# Antibody substitutions against biphenyl 2,3-dioxygenase

The target was bacterial biphenyl 2,3-dioxygenase, possibly a single domain of it.

Target sequence: MQITIAKKDEILEGGRKMFAVGEKRLALFNVGGEYYCIGDICSHDDGPVAEGECDGYSIECPRHGAKFDLRDGSVLSFPAIRGIPSYPVEIVGDELTIDIDELLDTLSS

Starting antibody Fv, with VH and VL each numbered sequentially: VH: EVQLQQSGAELVKPGASVKLSCTSSGFKYEIPLDQWVKQRPEEGLEWIGRIDTKKGKIKYDPKFQGKATITVDTSSNTAYLQLNSLTSEDTALYYCTRGDYVRIFGMNYWGQGTLVTVSA VL: DIQMTQSPASLSASVGETVTITCRASGNIRFKLSWFQQKQGKSPQLLVYSGSLREDGVPSRFSGSGSGTQYSLKINSLQPEDFGTYYCQHSKSKPSTFGGGTKLEIK

Predicted complex (target, then binder):
């Protein structure tokens, strides 16, 4: 199920938007006109990551310095040893959309 | 325009049962969660329980087990809260609430509340 | 079950002041905390979700913060329309319990 998470004009170049789908905190980034969406959860401590420093495609967790790749959620540096979720962004007109099927599997806790 | 429309106020006798309704409209996406909240006069909010209509699962706060029954008619977009064996402790305002997938965990839309008064 | 302790239970402040309301969870709720405002005679309204995310249309003078077991709602530059009762709620587990509420009175 594809849902709209933002309009293109909401997210300026280098900008980001934190939001949630159900119980899952997410973050949307505009990097050079490309849009990437990851779980806003550091795999090291389960806290938010998206408020940290962004350098190119690298997002750094503000608490312990773990880095993740915005494009696929993969680990770029210690202390994280596992990637974080990545949600491919599709552009439909002026709307940014993601598939939430995986997220819906976790809504009923 | 998103709306949660709740049924009207109820005046009931101790020991009776009552069934409250909440009809939703105007949602862009199908929302699988319907939740209920109790508020006694001049008191705080109490979570009663929820139903996940996609997975068919119902969860209650233990103190409402046997007191409350949550059901849904998906064909009419109507959720129900049944309260059994009513006492003066059940006199309260009852809210239904639902979420928008994108913004919150399940509670960014609230009905207007249904007042249940239990009086001899 | 996770219990929420909200403080203070009541608070009086003047227009233009800054106030802070606190919720403590009995266990780590991992940012799964929401803040609600309820004005007299009205349904609750969501202000903040996931610890710090502001709902659309909520003024920027409202901000949520915290981690682990301690979370706060800060209201900068109080306005007359901000009076009412504030509740936190966790969504880490079921039951999703509310805090006891904070009644904010404007002088």
């Amino acid at each position: 199920m594809q849902i709209t998470i933002a309009k293109k004009d909401e997210i300026l170049e280098g900008g980001r938007k934190m939001f949630a789908v159900g119980e899952k905190r997410l973050a949307l980034f505009n990097v050079g006109g490309e849009y990437y969406c990851i779980g806003d959860i550091c795999s090291h401590d389960d806290g938010p990551v998206a408020e940290g420093e962004c350098d190119g495609y690298s997002i750094e967790c503000p608490r312990h310095g773990a880095k993740f790749d915005l494009r696929d959620g993969s680990v770029l540096s210690f202390p994280a040893i596992r990637g974080i979720p990545s949600y491919p962004v599709e552009i439909v007109g002026d709307e940014l959309t993601i598939d939430i099927d995986e997220l819906l599997d976790t809504l009923s806790s | 325009e998103v709306q949660l429309q709740q049924s009207g106020a109820e005046l009931v006798k101790p020991g009776a049962s009552v069934k409250l309704s909440c009809t939703s409209s105007g949602f862009k996406y199908e929302i699988p969660l319907d939740q209920w909240v109790k508020q006694r006069p001049e008191e705080g909010l109490e979570w009663i329980g929820r139903i996940d209509t996609k997975k068919g699962k119902i969860k209650y706060d233990p103190k409402f087990q046997g007191k409350a029954t949550i059901t849904v008619d998906t064909s009419s977009n109507t959720a129900y809260l049944q309260l059994n064996s009513l006492t003066s402790e059940d006199t309260a305002l009852y809210y239904c609430t639902r979420g928008d997938y994108v913004r919150i965990f399940g509670m960014n839309y609230w009905g207007q509340g249904t007042l249940v008064t239990v009086s001899a | 079950d996770i219990q929420m302790t909200q403080s203070p239970a009541s608070l009086s402040a003047s227009v233009g002041e800054t106030v802070t309301i606190t919720c403590r969870a009995s266990g780590n709720i991992r940012f799964k905390l929401s803040w609600f405002q309820q004005k007299q005679g009205k349904s609750p309204q969501l202000l903040v979700y996931s610890g710090s995310l502001r709902e659309d249309g909520v003024p920027s003078r409202f901000s949520g913060s915290g981690s682990g077991t301690q979370y706060s709602l800060k209201i900068n530059s109080l306005q007359p329309e901000d009076f009412g009762t504030y509740y936190c709620q966790h969504s880490k587990s079921k039951p999703s319990t509310f805090g006891g509420g904070t009644k904010l009175e404007i002088k």

All structures and binding outcomes here came from computation, and none was measured.

## Design 1: VH R103Y, VL R30A and VL S91G

VH R103 had a backbone hydrogen bond with target A20, VL R30 had a salt bridge with target D46, and VL S91 grazed target E23. The design came out about level in the prediction, so the starting antibody remained the parent sequence. Both bonds disappeared, perhaps offset by new packing of VH V102 against target A20 and VL K32 against target E23.

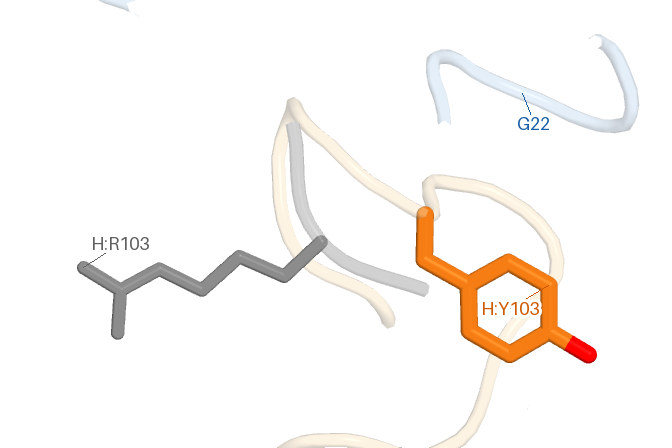
VH R103Y near target G22, with the old binder overlaid on the new pose, the old side chain gray, the new orange and the target blue. Each close-up shows one of several predicted models, with close polar atoms joined by dashes; the text counts only contacts that most of the models share.

## Design 2: VL R30G

This substitution removed only the arginine paired with target D46. Predicted stability was essentially unchanged, and the parent sequence stayed. Glycine made no lasting contact, suggesting that the salt bridge contributed little.

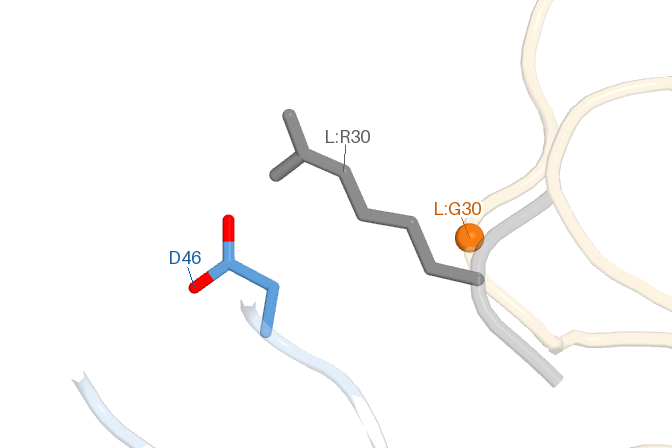
VL R30G beside target D46.

## Design 3: VH I104G

VH I104, in CDR-H3, only brushed target G22. Glycine was predicted to stabilize the complex and entered the parent sequence. It formed a backbone hydrogen bond with target G22, while VH Y29 lost contact with target M1. Removing the branched side chain probably let the two backbones approach more closely.

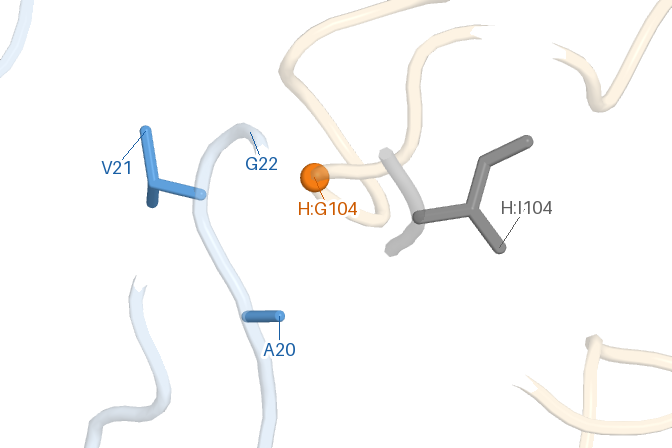
VH I104G with target A20, V21 and G22.

## Design 4: VH K59T and VL L53Q

VH K59 lightly touched target S109, while VL L53 in CDR-L2 lay against target M18, F19 and R25. The pair came out behind in the prediction and was dropped. No reliable pose emerged. Polar glutamine may have suited the greasy methionine and phenylalanine poorly, but neither substitution was tested alone.

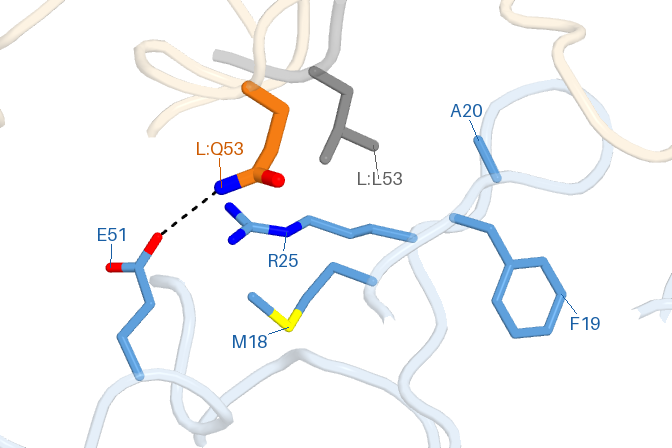
VL L53Q with target M18, F19 and R25.

## Design 5: VH D52K, VH F105Y and VL L53Q

In the parent sequence, VH D52 had no persistent contact, VH F105 grazed target G22, and VL L53 covered target M18, F19 and R25. These substitutions were predicted to destabilize the complex greatly and were discarded. Again the antibody could not be placed with confidence. The recurrence of VL L53Q made it a suspect, although the VH changes may have deepened the loss.

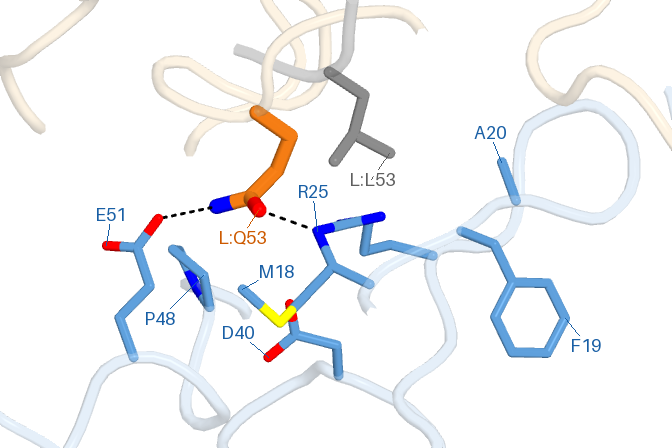
VL L53Q amid target M18, F19, R25 and D40.

## Design 6: VH R50K and VL L53I

VH R50 hydrogen-bonded to the backbone of target S109, and VL L53 rested on target M18, F19 and R25. The prediction hardly moved, and the parent sequence stood. VH K50 bonded to the backbone of target S108 instead, while VL I53 kept leucine's partners. That patch apparently accepted another hydrophobic side chain of similar size.

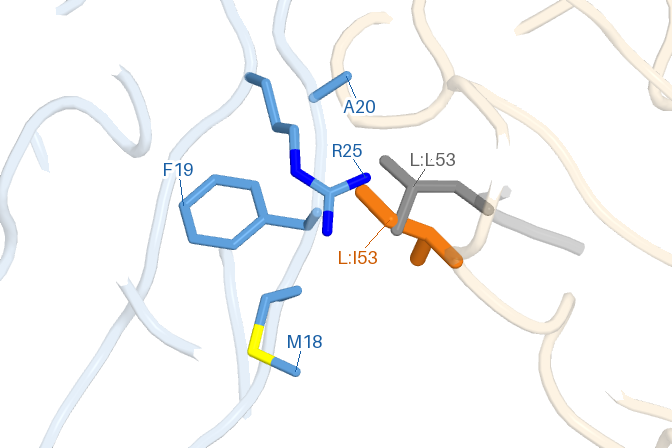
VL L53I with target M18, F19, A20 and R25.

## Design 7: VL K32R and VL S52Y

VL K32 formed a salt bridge with target E23, close to the like-charged target K24, and VL S52 hydrogen-bonded to target R25. The design roughly tied with the parent sequence in the prediction and was not kept. Arginine preserved the bridge, and tyrosine bonded to target R25 and D40 while packing against target R25 and P48. VL S50 and L53 lost contacts with target R25, possibly cancelling those gains.

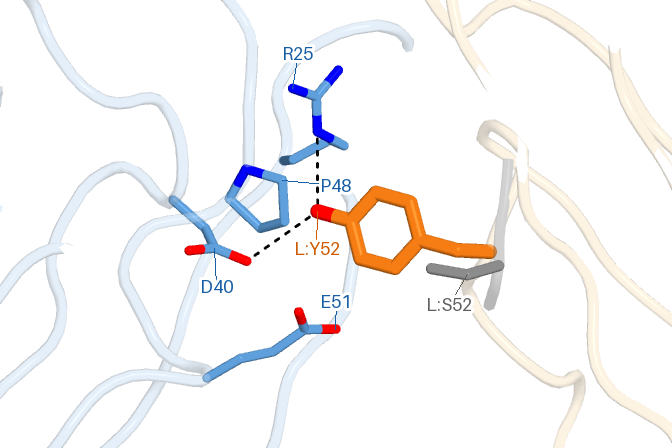
VL S52Y with target R25, D40, P48 and E51.

## Design 8: VH Y29N and VH V102I

VH Y29 in CDR-H1 leaned on target I3, whereas VH V102 in CDR-H3 had no stable partner. Together the substitutions came out ahead in the prediction, and both joined the parent sequence.

In a shifted pose, VH I102 packed against target I5 and F19 and, like VH R103, bonded backbone to backbone with target A20. VH N29 hydrogen-bonded to the backbone of target T4, and VH K28 gained a salt bridge with target E95 as VL R30 lost its own. The larger isoleucine plausibly reached a hydrophobic surface that valine missed, though the credit could not be divided between the substitutions.

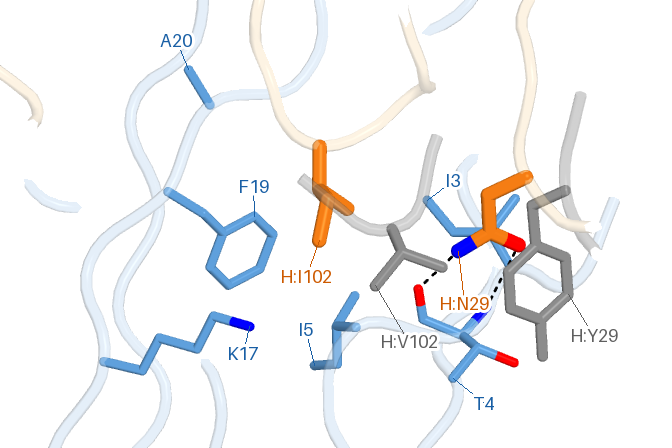
VH Y29N and V102I near target I3, T4, I5, F19 and A20, with the old binder overlaid on the new pose.

## Design 9: VH K28R, VH L33F and VH F105T

VH K28 paired with target E95, VH L33 had no regular contact, and VH F105 lay against target G22, E23 and L107 through S109. The design fell far behind in the prediction and was set aside. VH F33 reached target L107, but VH R28 lacked the salt bridge and VH T105 merely skimmed target G22. The pose moved, separating VH I102 from target I5. Threonine was probably too small to replace the aromatic ring, although its effect was not isolated.

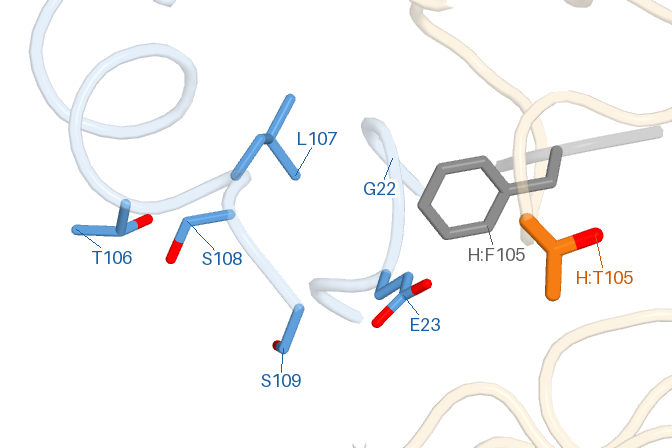
VH F105T with target G22, E23 and T106 through S109.

## Design 10: VH N29Y and VH Y101V

VH N29 touched target I3 and T4, and VH Y101 nestled among target M1, I3, I100 and L107. The substitutions were predicted to destabilize the complex, leaving the parent sequence in place. VH Y29 met target M1 and I3, and VH V101 met target I3, V21 and I100. The pose shifted and VH I102 lost its hydrophobic packing, suggesting that one or both size changes had unseated CDR-H3.

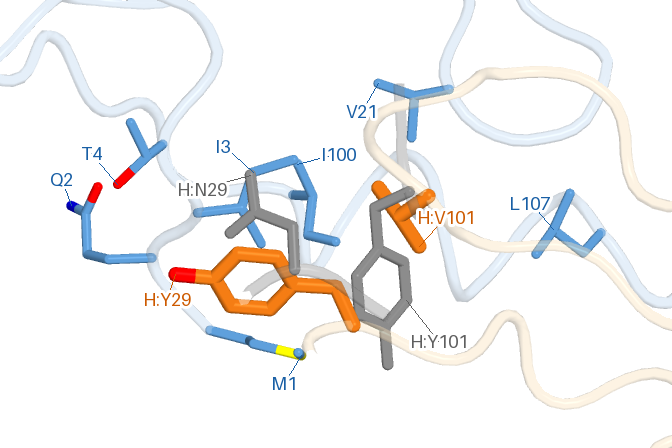
VH Y101V and N29Y with target M1, I3, T4, V21, I100 and L107.

## Design 11: VH N29Y, VH K55N and VL S52D

VH N29 bonded to the backbone of target T4, VH K55 had no consistent partner, and VL S52 just reached target R25. This combination came out far behind in the prediction and was not retained. VH Y29 lacked the bond, and VL D52 formed a salt bridge with target R25 but sat near the negative target E51. Repulsion there, together with a shift that pulled VH I102 off target I5, may have outweighed the new bridge.

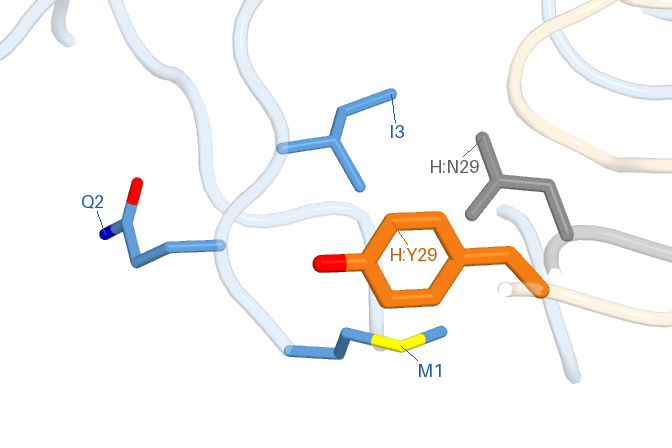
VH N29Y near target M1, Q2 and I3, with the old binder overlaid on the new pose.

## Design 12: VH N29Y and VL S52D

The residues facing target T4 and R25 were replaced again, this time leaving VH K55 intact. The pair was predicted to destabilize the complex and was also dropped. VH Y29 kept the bond to target T4, and VL D52 again lay near both target R25 and E51. The altered pose separated VH Y101 from target I3 and VH I102 from target F19, which may explain the loss. The setback was milder than in design 11, but VH position 55 had no direct contacts to account for that.

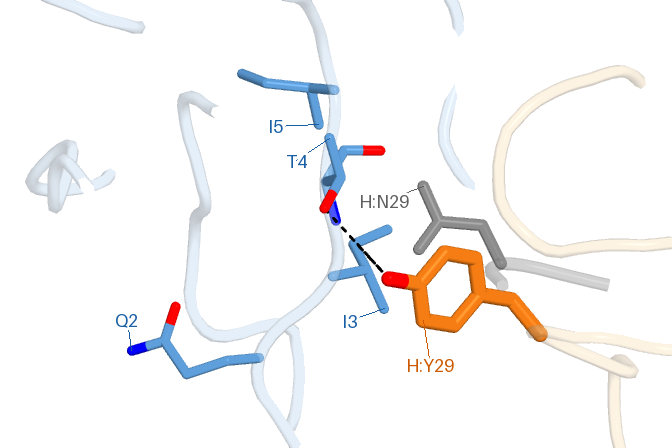
VH N29Y with target Q2, I3, T4 and I5.

## Design 13: VH Y101V and VH F105T

VH Y101 sat among target M1, I3, I100 and L107, while VH F105 spanned target G22, E23 and the C-terminal residues. Replacing both rings put the design far behind in the prediction, and the parent sequence was kept. Valine held only target I100, and threonine scarcely reached target G22. New polar contacts from CDR-H2 in the shifted pose apparently could not repay the lost packing.

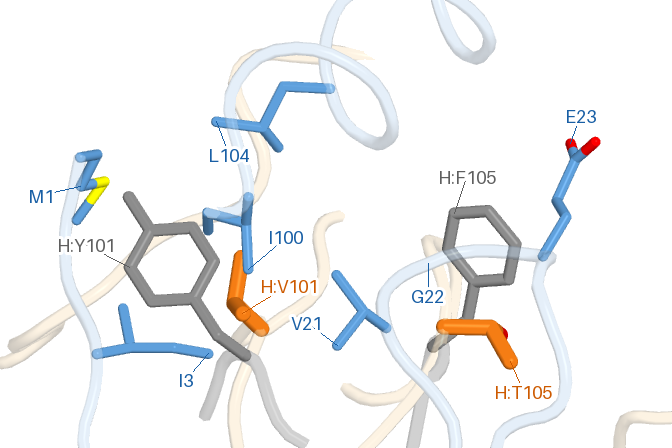
VH Y101V and F105T with target M1, I3, G22, E23 and I100.

## Design 14: VL L53N

VL L53 rested on target F19 and R25. Asparagine alone was predicted to destabilize the complex severely and was rejected. There was no dependable pose to inspect. Together with the glutamine and isoleucine designs, this result suggested that the position needed a hydrophobic side chain.

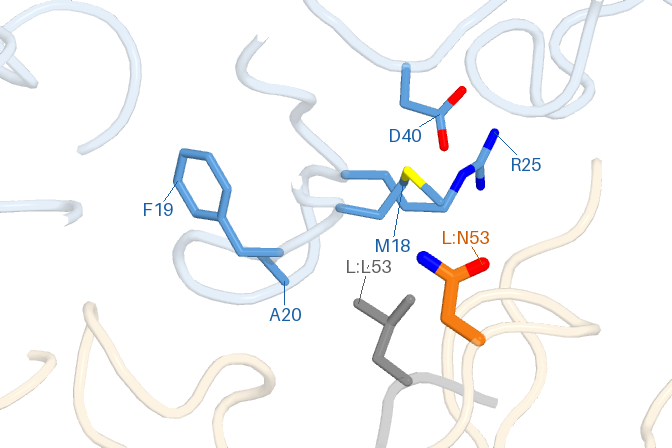
VL L53N with target M18, F19, A20, R25 and D40.

## Design 15: VH L33F, VL K32L and VL S93I

VL K32 packed against target E23 and formed a salt bridge with it, while VH L33 and VL S93 had no lasting contacts. The design came out ahead in the prediction and became the parent sequence. VH F33 met target L107, VL L32 stayed against target E23 without the charge pair, and VL I93 found no steady partner. VH N29 lost its contacts with target T4. The added aromatic packing may have helped, but it also appeared in design 9, so no single substitution could be credited.

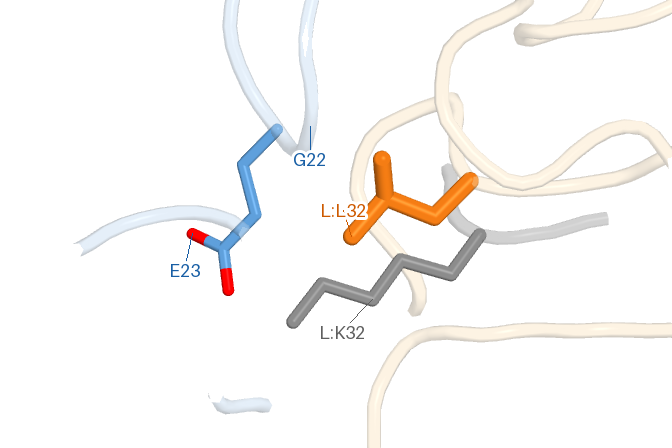
VL K32L beside target G22 and E23.

## The resulting antibody

Design 15 was the best overall, far ahead of the starting antibody in the prediction and with a confidently modelled interface. It carried VH Y29N, L33F, V102I and I104G, plus VL K32L and S93I.

Final sequence: VH: EVQLQQSGAELVKPGASVKLSCTSSGFKNEIPFDQWVKQRPEEGLEWIGRIDTKKGKIKYDPKFQGKATITVDTSSNTAYLQLNSLTSEDTALYYCTRGDYIRGFGMNYWGQGTLVTVSA VL: DIQMTQSPASLSASVGETVTITCRASGNIRFLLSWFQQKQGKSPQLLVYSGSLREDGVPSRFSGSGSGTQYSLKINSLQPEDFGTYYCQHSKIKPSTFGGGTKLEIK

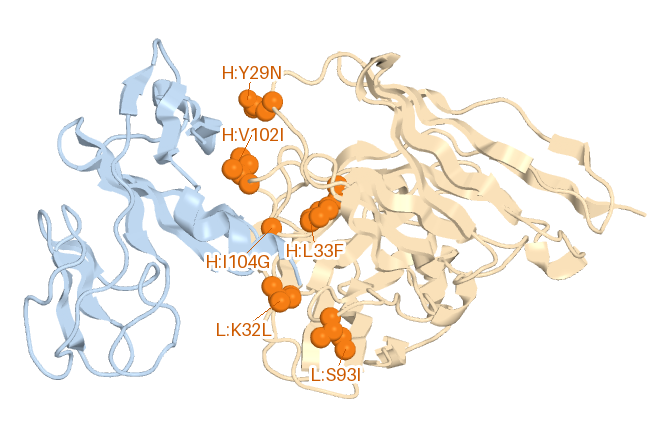
The whole final complex, with the target pale blue, the binder pale orange and side chains that differ from the start as orange spheres.

## What the predictions favored

CDR-H3 carried most of the modelled interface. The predictions favored an aromatic ring at VH 101 against target M1, I3, I100 and L107, isoleucine at VH 102 against target I5 and F19, and phenylalanine at VH 105 against target G22, E23 and L107. Glycine at VH 104 was the only gain shown by a lone substitution, and in the final model the backbone of VH 102 through 104 bonded to target A20.

Beside this loop, the predictions favored leucine or isoleucine at VL 53 against target M18 and F19. Asparagine at VH 29, phenylalanine at VH 33 and leucine at VL 32 were supported only in combinations.

The clearest thing to avoid was a polar amide at VL 53. Designs that shrank VH 101 or 105, restored tyrosine at VH 29 or placed aspartate at VL 52 also fell behind, always alongside other changes. The salt bridges from VL 30 and 32 appeared dispensable, and overall the predictions favored hydrophobic packing and close backbone pairing over added charge pairs.